User: Which patch of the target's surface does this binder cover? The target is D,D-heptose 1,7-bisphosphate phosphatase from an unclassified Elusimicrobiota bacterium, and the binder is a 65-residue minibinder.
Target sequence (possibly a single domain): MFRKNREDFRNIAIFLDRDGTIIEDKNYLSDPDQITLIPNTITALQLLKNNGFKLILTTNQSGISRGYFSRNKLKEIHDKLVTILGLNRIKLDGIYFCPHHPDKKCFCRKPSPGMALGAKKKFHLNLKKSYAIGDRMIDVEFARNFGGKGILVLTGHGKEEEAKNKSDYVAKDLLDAAQWITKSRFLRNRK
Starting binder sequence: MTEEELRKLFKKAFDKYVKENDPRDLPPYSEDLNVEEMSEEEIFEYMFSLYKDAPDMPVFKEFVK

The two are predicted to dock like this:
Amino acid sequence: MFRKNREDFRNIAIFLDRDGTIIEDKNYLSDPDQITLIPNTITALQLLKNNGFKLILTTNQSGISRGYFSRNKLKEIHDKLVTILGLNRIKLDGIYFCPHHPDKKCFCRKPSPGMALGAKKKFHLNLKKSYAIGDRMIDVEFARNFGGKGILVLTGHGKEEEAKNKSDYVAKDLLDAAQWITKSRFLRNRK
Amino acid sequence: MTEEELRKLFKKAFDKYVKENDPRDLPPYSEDLNVEEMSEEEIFEYMFSLYKDAPDMPVFKEFVK
């Protein structure tokens, strides 16, 4: 038996886009009271958590560099999101963001893999076995760039992105993505 | 490549980057990492720690080119 416990499962991350994937996209959301969970998000995250995945938020937030809201305001928004998820017994393992304008030279803005590399270092992740889920092709490319699997959700802007899709799976919503991941991991890891 | 060879290559690219850019723009941001309070040396060591574990990734190959 080469596998003796759940170590590989604890080293697998689901990288979650924020807007259009777990919360409704409010176009530069700047007020914690604007947070609205997308339907089925709680069920999806519970399924992923119960399977032992690390749940890591990775979000491009150029609103900071554009001057639309401060880093402190983003912290307030993410603290509110953590509270909402916590009421449903869901804990995000990490929250990563890129504050930079799209034209800036940085390592963090998706589709660059920088946020995944930071998370890999902190949580000792196997990125090749990890997934990214988002409503835009940049999320799928982000997964490709860190060597994992990308899933396009049709919530948010996903329907607009579908025609140019190169994802490993197209999911109706986050729950459909979570179900595909858990089924695929079960089949891949069976003896 | 040895870790020392990787460090030398990354250091050259990092020094070139900081001549024209704020080093605080380089690393990913997270709730657990306060990039705004990191020194240039701390940013280098953090970024090198990411690079040495994945030197063949295209983003790093382009950076050190």

Model: It covers a greasy patch with many positive charges nearby. The target's F107, P113, M115, L117 and F146 offer nonpolar surface, its R71, K75, K104, K120, K121 and K122 supply the charge, and its strand residues I95 to F97 offer backbone to pair with. The binder runs a loop, residues 25 to 32, past that strand and F107, while L50 on helix 2, M57 in the next loop, and V59 and F60 on helix 3 cover the greasy part. Structures and outcomes here are all computed, not measured: each binding change reflects how a structure prediction model scores that variant's interface.

User: Trial 1: how does D25->F + L50->W look for binding? In the reference, loop residue D25 packs against the target's H100 and K104 and forms a salt bridge with K104. L50 packs against the target's G118 and K121.

Model: Poor; predicted binding deteriorates sharply, so the starting design remains the reference. The model can't place this variant with confidence, which leaves no new contacts to read. Bulk is a plausible reason, since two large aromatic side chains replace smaller ones, but the trial can't say which swap does the harm.

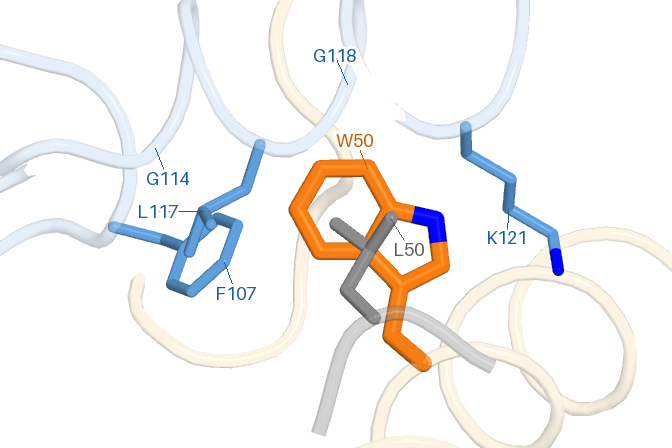
Close-up of L50->W, with the old side chain in gray, the new one in orange and the target's F107, G114, L117, G118 and K121 in blue. Each close-up shows one of several predicted models, with close polar atoms joined by dashes; the discussion ignores those that don't recur across predictions.

User: Trial 2: does E31->M + D32->Q weaken binding? Both sit in the loop. E31 pairs backbone to backbone with the target's I95 and packs on it, though it lies close to the like-charged D79. D32 forms a salt bridge with the target's K122.

Model: Yes, by a large margin in the predictions, and the reference stands. Again the pose is too uncertain to give contacts. Both swaps remove a negative charge from a lysine-rich area, which may be the reason.

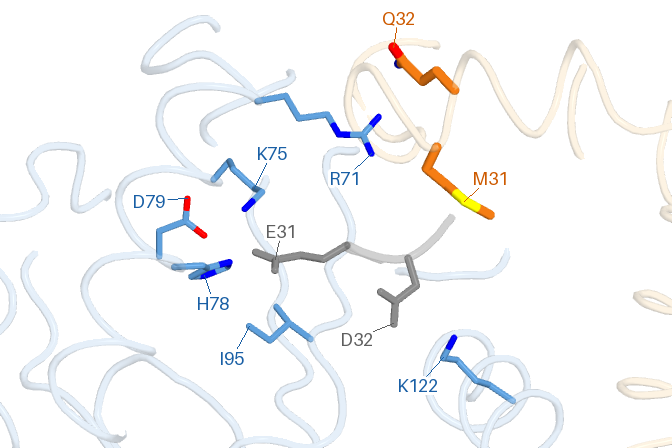
Close-up of E31->M + D32->Q, laid onto the earlier design's pose, with the target's R71, K75, H78, D79, I95 and K122.

User: Trial 3: is the E36->D + D53->E variant worth pursuing for binding? E36, in the loop, only grazes the target's R71. D53, on helix 2, lies near the target's K120 and K121 without firm contact.

Model: Not for binding; it's predicted to be about unchanged, and the reference is kept. D36 now forms a salt bridge with the target's R71, and E53 forms one with K120. Meanwhile L26 loses its backbone hydrogen bond with the target's F107, so gains and loss may roughly cancel.

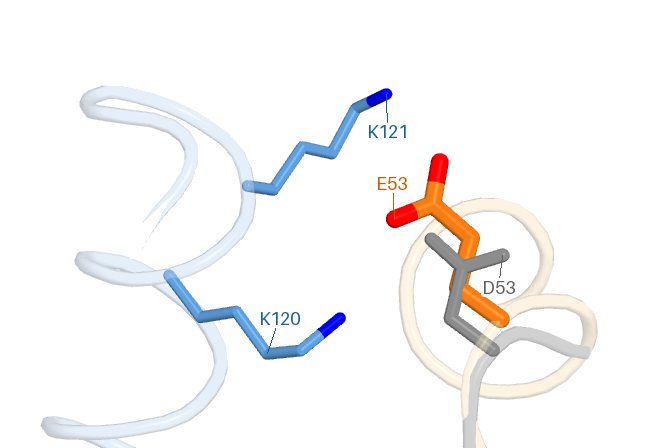
Close-up of D53->E beside the target's K120 and K121.

User: Trial 4: is L26->Y + L33->D a neutral change as far as binding goes? L26 packs on the target's F107 and pairs with its backbone. L33, further along the loop, just reaches the target's R71.

Model: No, it's detrimental, and the predicted drop is large. The reference doesn't change. Y26 still packs on the target's F107 but loses the backbone pairing, and D33 has no steady contact. E31 gains a hydrogen bond to the target's H78, which evidently doesn't compensate. Tyrosine's extra size may disturb the pairing at 26, though the share owed to L33->D is unknown.

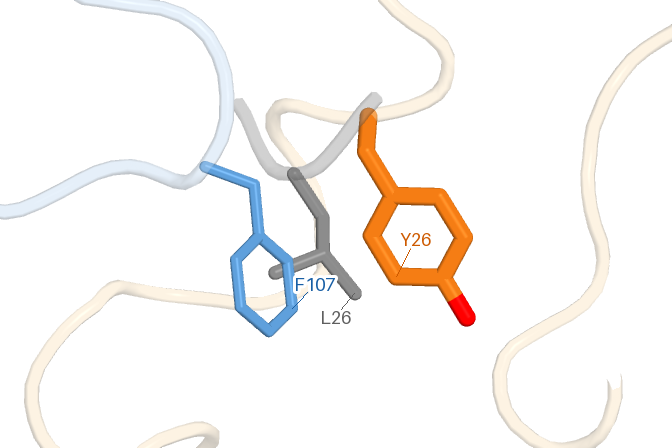
Close-up of L26->Y against the target's F107.

User: Trial 5: is the R24->K + D25->I variant worth synthesizing if my goal is tighter predicted binding? R24 is a loop residue at the edge of the target's H100. D25 still has its salt bridge with K104 and its packing on H100 and K104.

Model: Yes, likely worth it: binding is predicted to improve, and this variant becomes the reference. K24 sits much as R24 did. I25 gives up the salt bridge but packs on the target's H100, K104 and C106. The added nonpolar contact with C106 may outweigh the lost charge pair, though R24->K could also contribute.

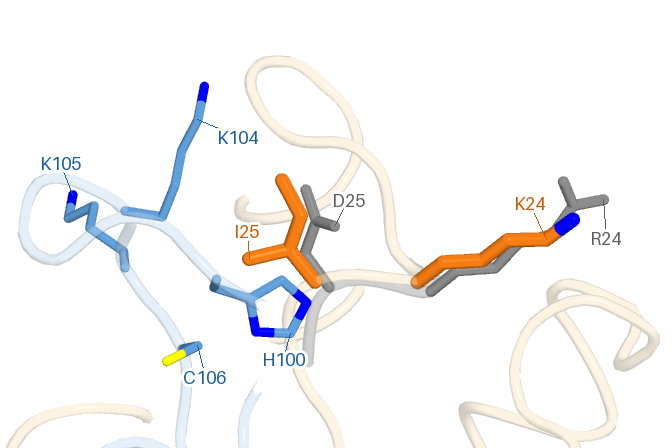
Close-up of R24->K + D25->I near the target's H100, K104, K105 and C106.

User: Trial 6: how does L50->Q + K52->E look for binding? L50 now packs on the target's L117, G118 and K121. K52, also on helix 2, is loosely near K121.

Model: Poor; the model expects weaker binding, and the reference holds. Q50's side chain hydrogen-bonds to the backbone of the target's G118 but loses the packing, while E52 touches nothing steadily. D53's salt bridge moves from the target's K121 to K120. A polar side chain is probably a poor substitute for leucine beside L117.

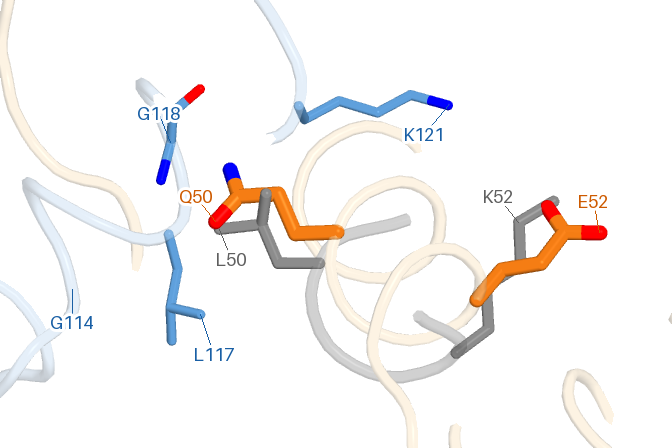
Close-up of L50->Q + K52->E near the target's G114, L117, G118 and K121.

User: Trial 7: does P27->N + E31->H weaken binding? P27, in the loop, lies near the target's H100 and C108. E31 packs on K75 and I95 and keeps its backbone pairing with I95.

Model: Yes, it's predicted to, so the reference is retained. N27 has the same neighbors as P27. H31 packs more widely, on the target's L74, K75, H78, I95 and F97, and hydrogen-bonds to H78, but its backbone pairing with I95 is gone. D53 also loses its salt bridge with K121. Losing that pairing may cost more than the extra packing returns.

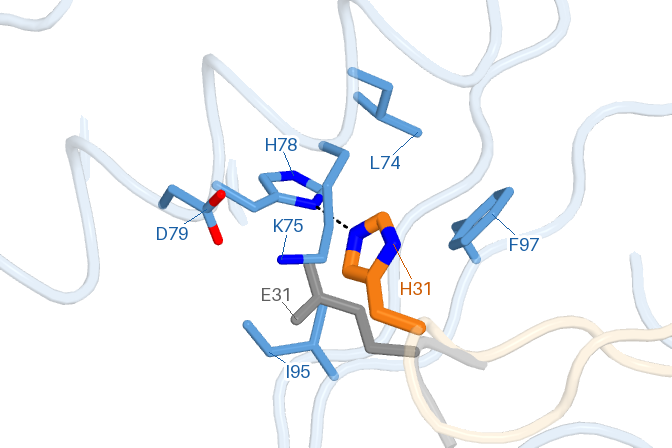
Close-up of E31->H among the target's L74, K75, H78, D79, I95 and F97.

User: Trial 8: is the K24->F + I25->V variant worth pursuing for binding? K24 is only loosely near the target's H100, while I25 packs on H100, K104 and C106.

Model: No, the model expects a weaker interface, and the variant isn't carried forward. F24 makes no firmer contact than K24 did. V25 keeps H100 and C106, loses K104, and takes over the backbone pairing with the target's F107 from L26. E36 gains a salt bridge with R71 as D53 loses the one with K121. Valine's smaller size may explain the lost packing, but the two swaps can't be separated.

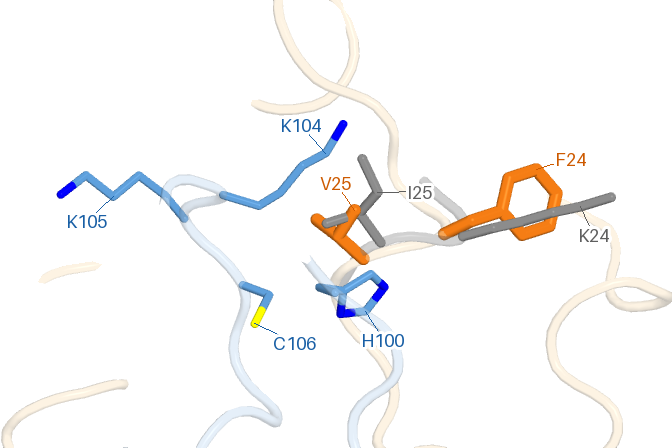
Close-up of K24->F + I25->V near the target's H100, K104, K105 and C106.

User: Trial 9: is K24->N + L33->F a neutral change as far as binding goes? Both loop residues have only light contact, K24 with the target's H100 and L33 with its R71.

Model: No, it's detrimental, with a large predicted loss, and the reference stays put. The variant has no reliable pose, and the light contacts of the old residues don't explain so big a fall.

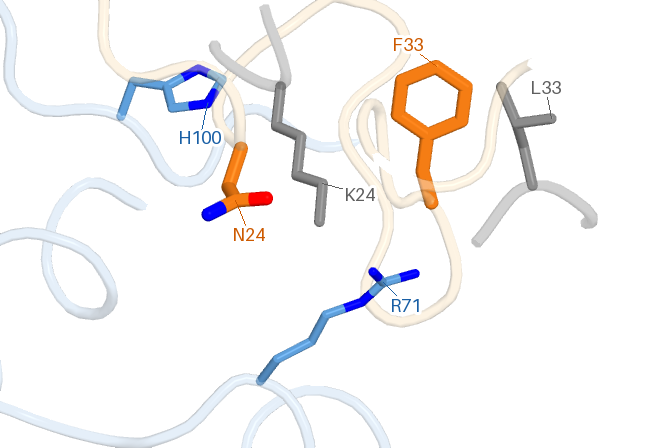
Close-up of K24->N + L33->F, laid onto the earlier design's pose, with the target's R71 and H100.

User: Trial 10: is the L50->V + M57->I variant worth synthesizing if my goal is tighter predicted binding? L50 packs on the target's L117, G118 and K121, and M57 packs on L117 and F146.

Model: No, binding is predicted to be much worse, and the reference is unchanged. V50 keeps only L117, and I57 packs on the target's P113 instead of L117 and F146. Y17's hydrogen bond to the backbone of K105 and L26's pairing with F107 also vanish. The likely reason is that these side chains cover less of the greasy patch.

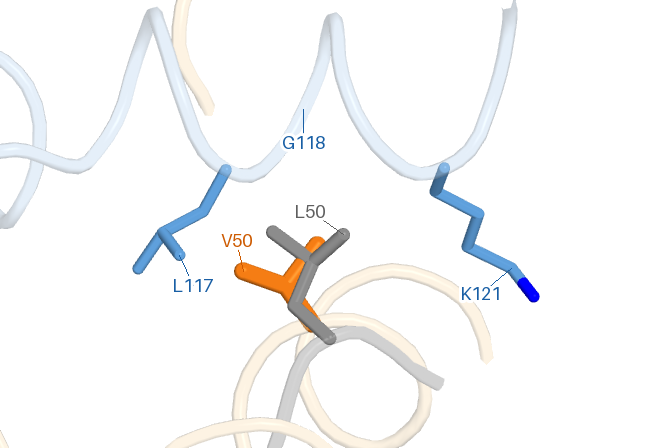
Close-up of L50->V near the target's L117, G118 and K121.

User: Trial 11: how does S49->T + M57->V look for binding? S49, on helix 2, just touches the target's K121. M57 packs on L117 and F146.

Model: Poor; predicted binding declines, and the reference survives. T49 packs on the target's K121, and E31 gains a salt bridge with K75, but V57 is left only near P113 and N145. D53 loses its salt bridge with K121. Valine is smaller than methionine, which may be why L117 and F146 lose their partner.

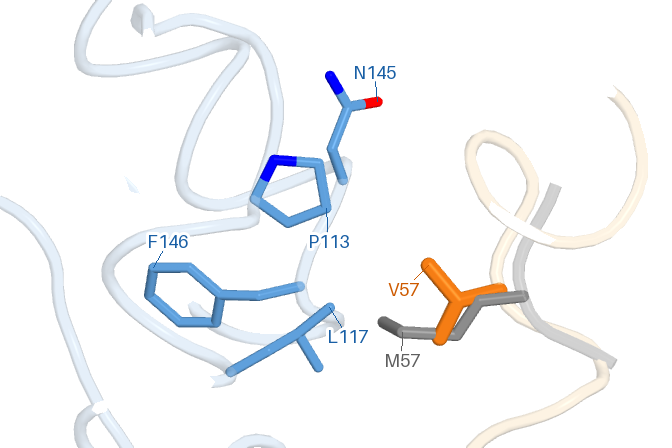
Close-up of M57->V near the target's P113, L117, N145 and F146.

User: Trial 12: does D53->E + A54->P weaken binding? D53 forms a salt bridge with the target's K121. A54, just after helix 2, sits close to L117.

Model: Yes, severely, according to the model, so the reference remains. E53 is merely near the target's K120, and P54 has no steady contact. Y51 now packs on F107 and L117, while F60 loses both. D53->E was part of a neutral pair in trial 3, so suspicion falls on the rigid proline, without proof.

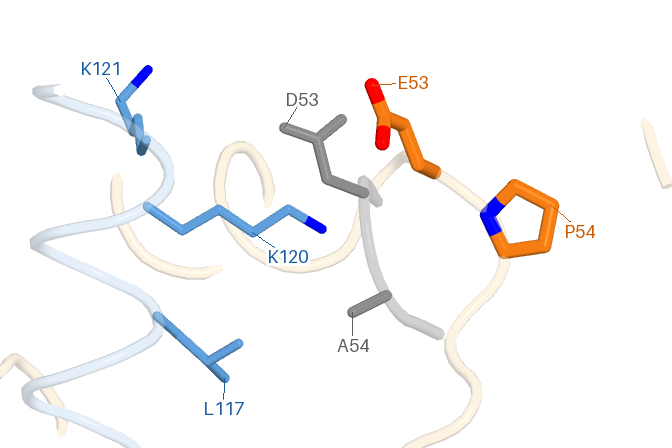
Close-up of D53->E + A54->P near the target's L117, K120 and K121.

User: Trial 13: is the S30->D + M57->D variant worth pursuing for binding? S30, in the loop, packs on the target's Y96. M57 covers L117 and F146.

Model: No, its predicted binding is far worse, and the reference is kept. D30 does well on paper, with a hydrogen bond to the target's Y96 and a salt bridge with K122. D57, however, has only loose contact with P113, L117 and N145, and L50 no longer packs on L117. A charged side chain probably suits that greasy spot badly.

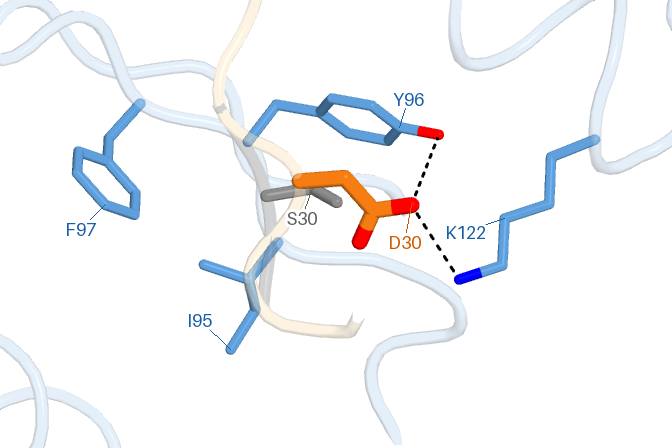
Close-up of S30->D near the target's I95, Y96, F97 and K122.

User: Trial 14: is N21->V + P27->A a neutral change as far as binding goes? N21, in the loop after helix 1, has no steady contact. P27 is near the target's H100 and C108.

Model: No, it's detrimental in the predictions, and the reference stands. V21 comes near the target's K105, A27 keeps P27's neighbors, and E31 even gains a salt bridge with K75. The contacts don't explain the loss; a less rigid loop without the proline is one possibility.

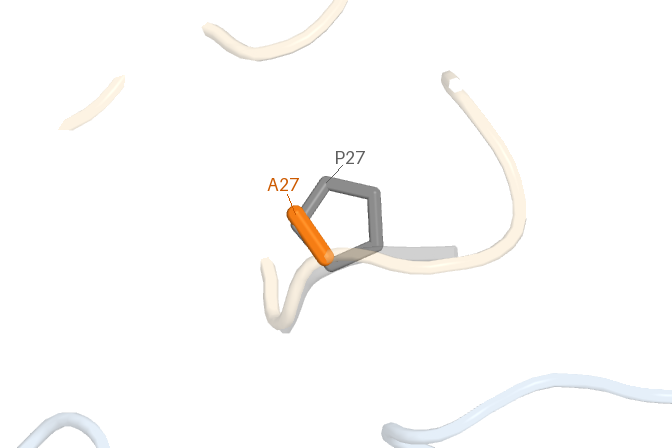
Close-up of P27->A, with no target residue close enough to be drawn.

User: Trial 15: is the P27->I + L50->Q variant worth synthesizing if my goal is tighter predicted binding? P27 has the same light contacts, and L50 still packs on the target's L117, G118 and K121.

Model: No, the predictions point to weaker binding, and the reference doesn't move. I27 has the same neighbors as P27. Q50 packs on the target's L117 and hydrogen-bonds to its backbone, but loses G118 and K121. I25 also loses K104, P28 loses G114, and L26 loses its pairing with F107. As in trial 6, glutamine's polarity may be a poor match here.

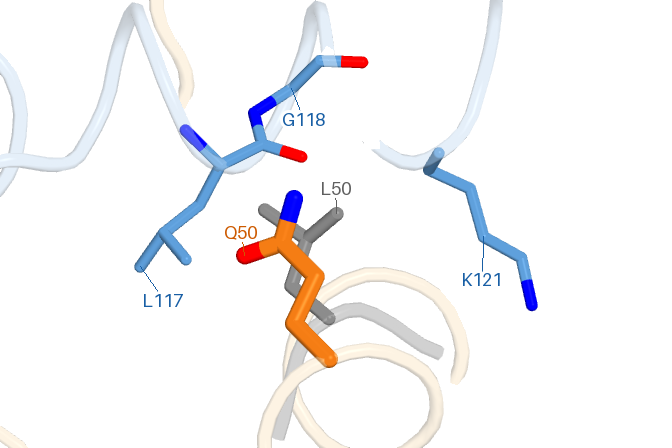
Close-up of L50->Q near the target's L117, G118 and K121.

User: Trial 16: how does I25->T + V59->I look for binding? I25 packs on the target's H100, K104 and C106. V59, on helix 3, packs on F107 and P113.

Model: Promising: binding is predicted to improve, and this variant becomes the new reference. T25 keeps K104 and C106, drops H100, and pairs with the backbone of the target's F107 in place of L26. I59 packs on the same two residues as V59. E31 gains a salt bridge with K75 and D53 one with K120, while Y17's hydrogen bond to K105 is lost. Isoleucine's extra nonpolar bulk may help at 59, but the credit can't be divided.

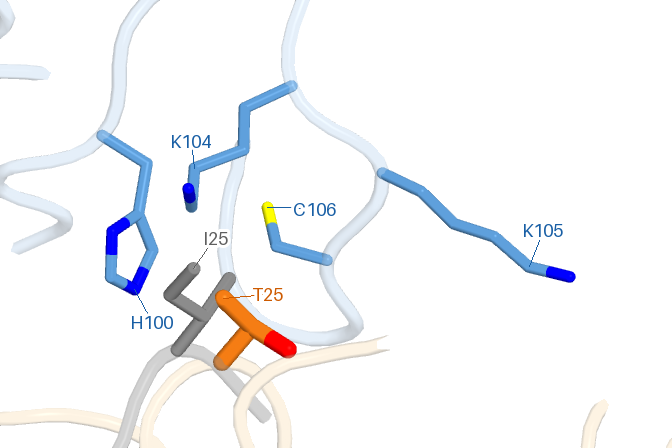
Close-up of I25->T near the target's H100, K104, K105 and C106.

User: Trial 17: does Y29->W + L50->Y weaken binding? Y29, in the loop, pairs with the backbone of the target's F97 and packs on F97, P99 and H100. L50 packs on L117, G118 and K121.

Model: Yes, heavily, by the model's estimate, so the reference is untouched. Oddly, W29 keeps every contact and adds the target's R71, and Y50 keeps all of L50's. The losses lie elsewhere: P28 leaves G114, and D53 loses its salt bridge and backbone hydrogen bond to K120. The larger side chains may push neighbors out of place.

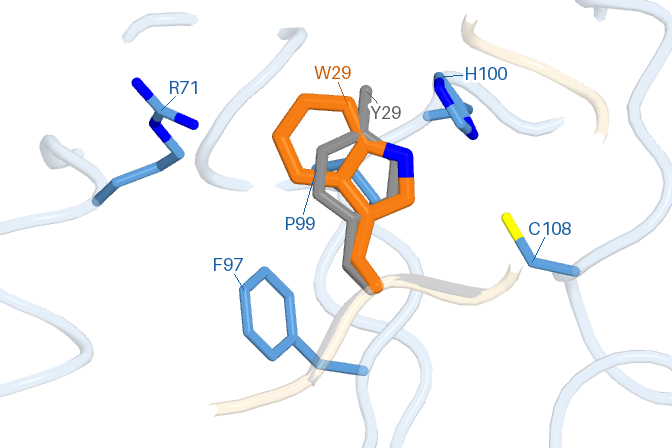
Close-up of Y29->W near the target's R71, F97, P99, H100 and C108.

User: Trial 18: is the Y29->F + E36->S variant worth pursuing for binding? Y29 has the contacts just described, and E36 only skims the target's R71.

Model: Not for binding; it's predicted to be about the same, and the reference is kept. F29 retains the backbone pairing and all the packing, and S36 stays loosely near R71. M47 and F60 gain packing on the target's F107 while F63 loses it. Tyrosine's hydroxyl probably matters little here.

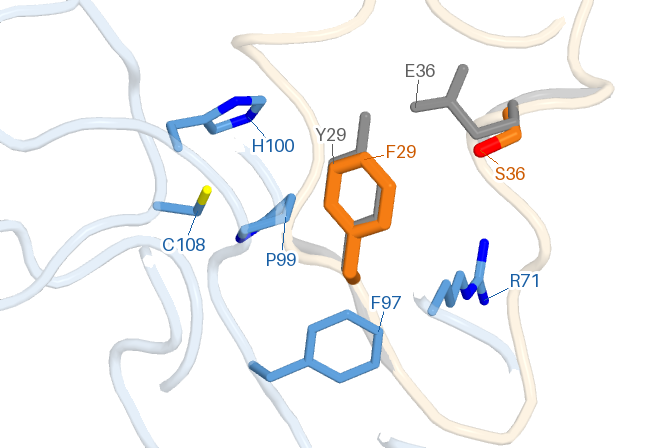
Close-up of Y29->F + E36->S near the target's R71, F97, P99, H100 and C108.

User: Which design is the best overall?

Model: The variant from trial 16, which is the starting design with R24->K, D25->T and V59->I. It is predicted to bind far better than the start, with a confidently modelled interface.
Final binder sequence: MTEEELRKLFKKAFDKYVKENDPKTLPPYSEDLNVEEMSEEEIFEYMFSLYKDAPDMPIFKEFVK

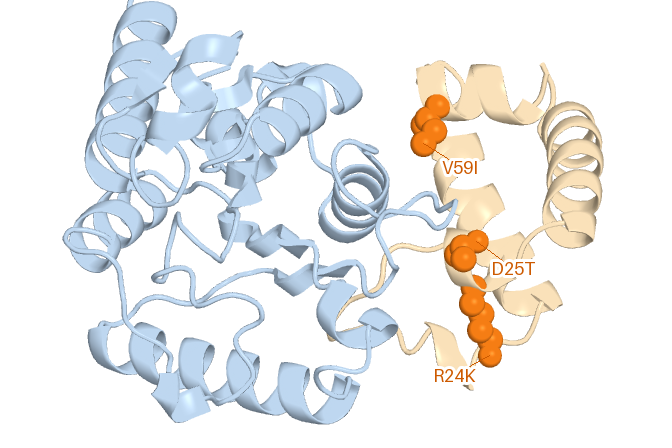
The whole final complex, with the target in pale blue, the binder in pale orange and the side chains that differ from the start as orange spheres.

User: So what does this target want from a binder?

Model: The predictions favor greasy side chains of the right size over the nonpolar patch. Position 50 wants leucine: glutamine, valine, tyrosine and tryptophan all sit in losing pairs. Position 57 wants methionine to cover the target's L117 and F146; isoleucine, valine and aspartate all lose that packing. Isoleucine at 59 looks favorable, though it arrived together with threonine at 25.

In the loop, position 29 wants an aromatic ring on the target's F97, P99 and H100, and phenylalanine seems to serve as well as tyrosine. Position 25 does without its negative charge: isoleucine and threonine appear in improving pairs, phenylalanine and valine in losing ones. Keep proline at 27, since asparagine, alanine and isoleucine all come with losses, and leave leucine at 26 and 33.

Acids suit the lysines: E31 for the target's K75, D32 for K122 and D53 for K120. Position 36 looks tolerant. Avoid charge at 57, proline at 54 and oversized side chains at 50. Most of these swaps were tried in pairs, so each lesson about a single position remains tentative.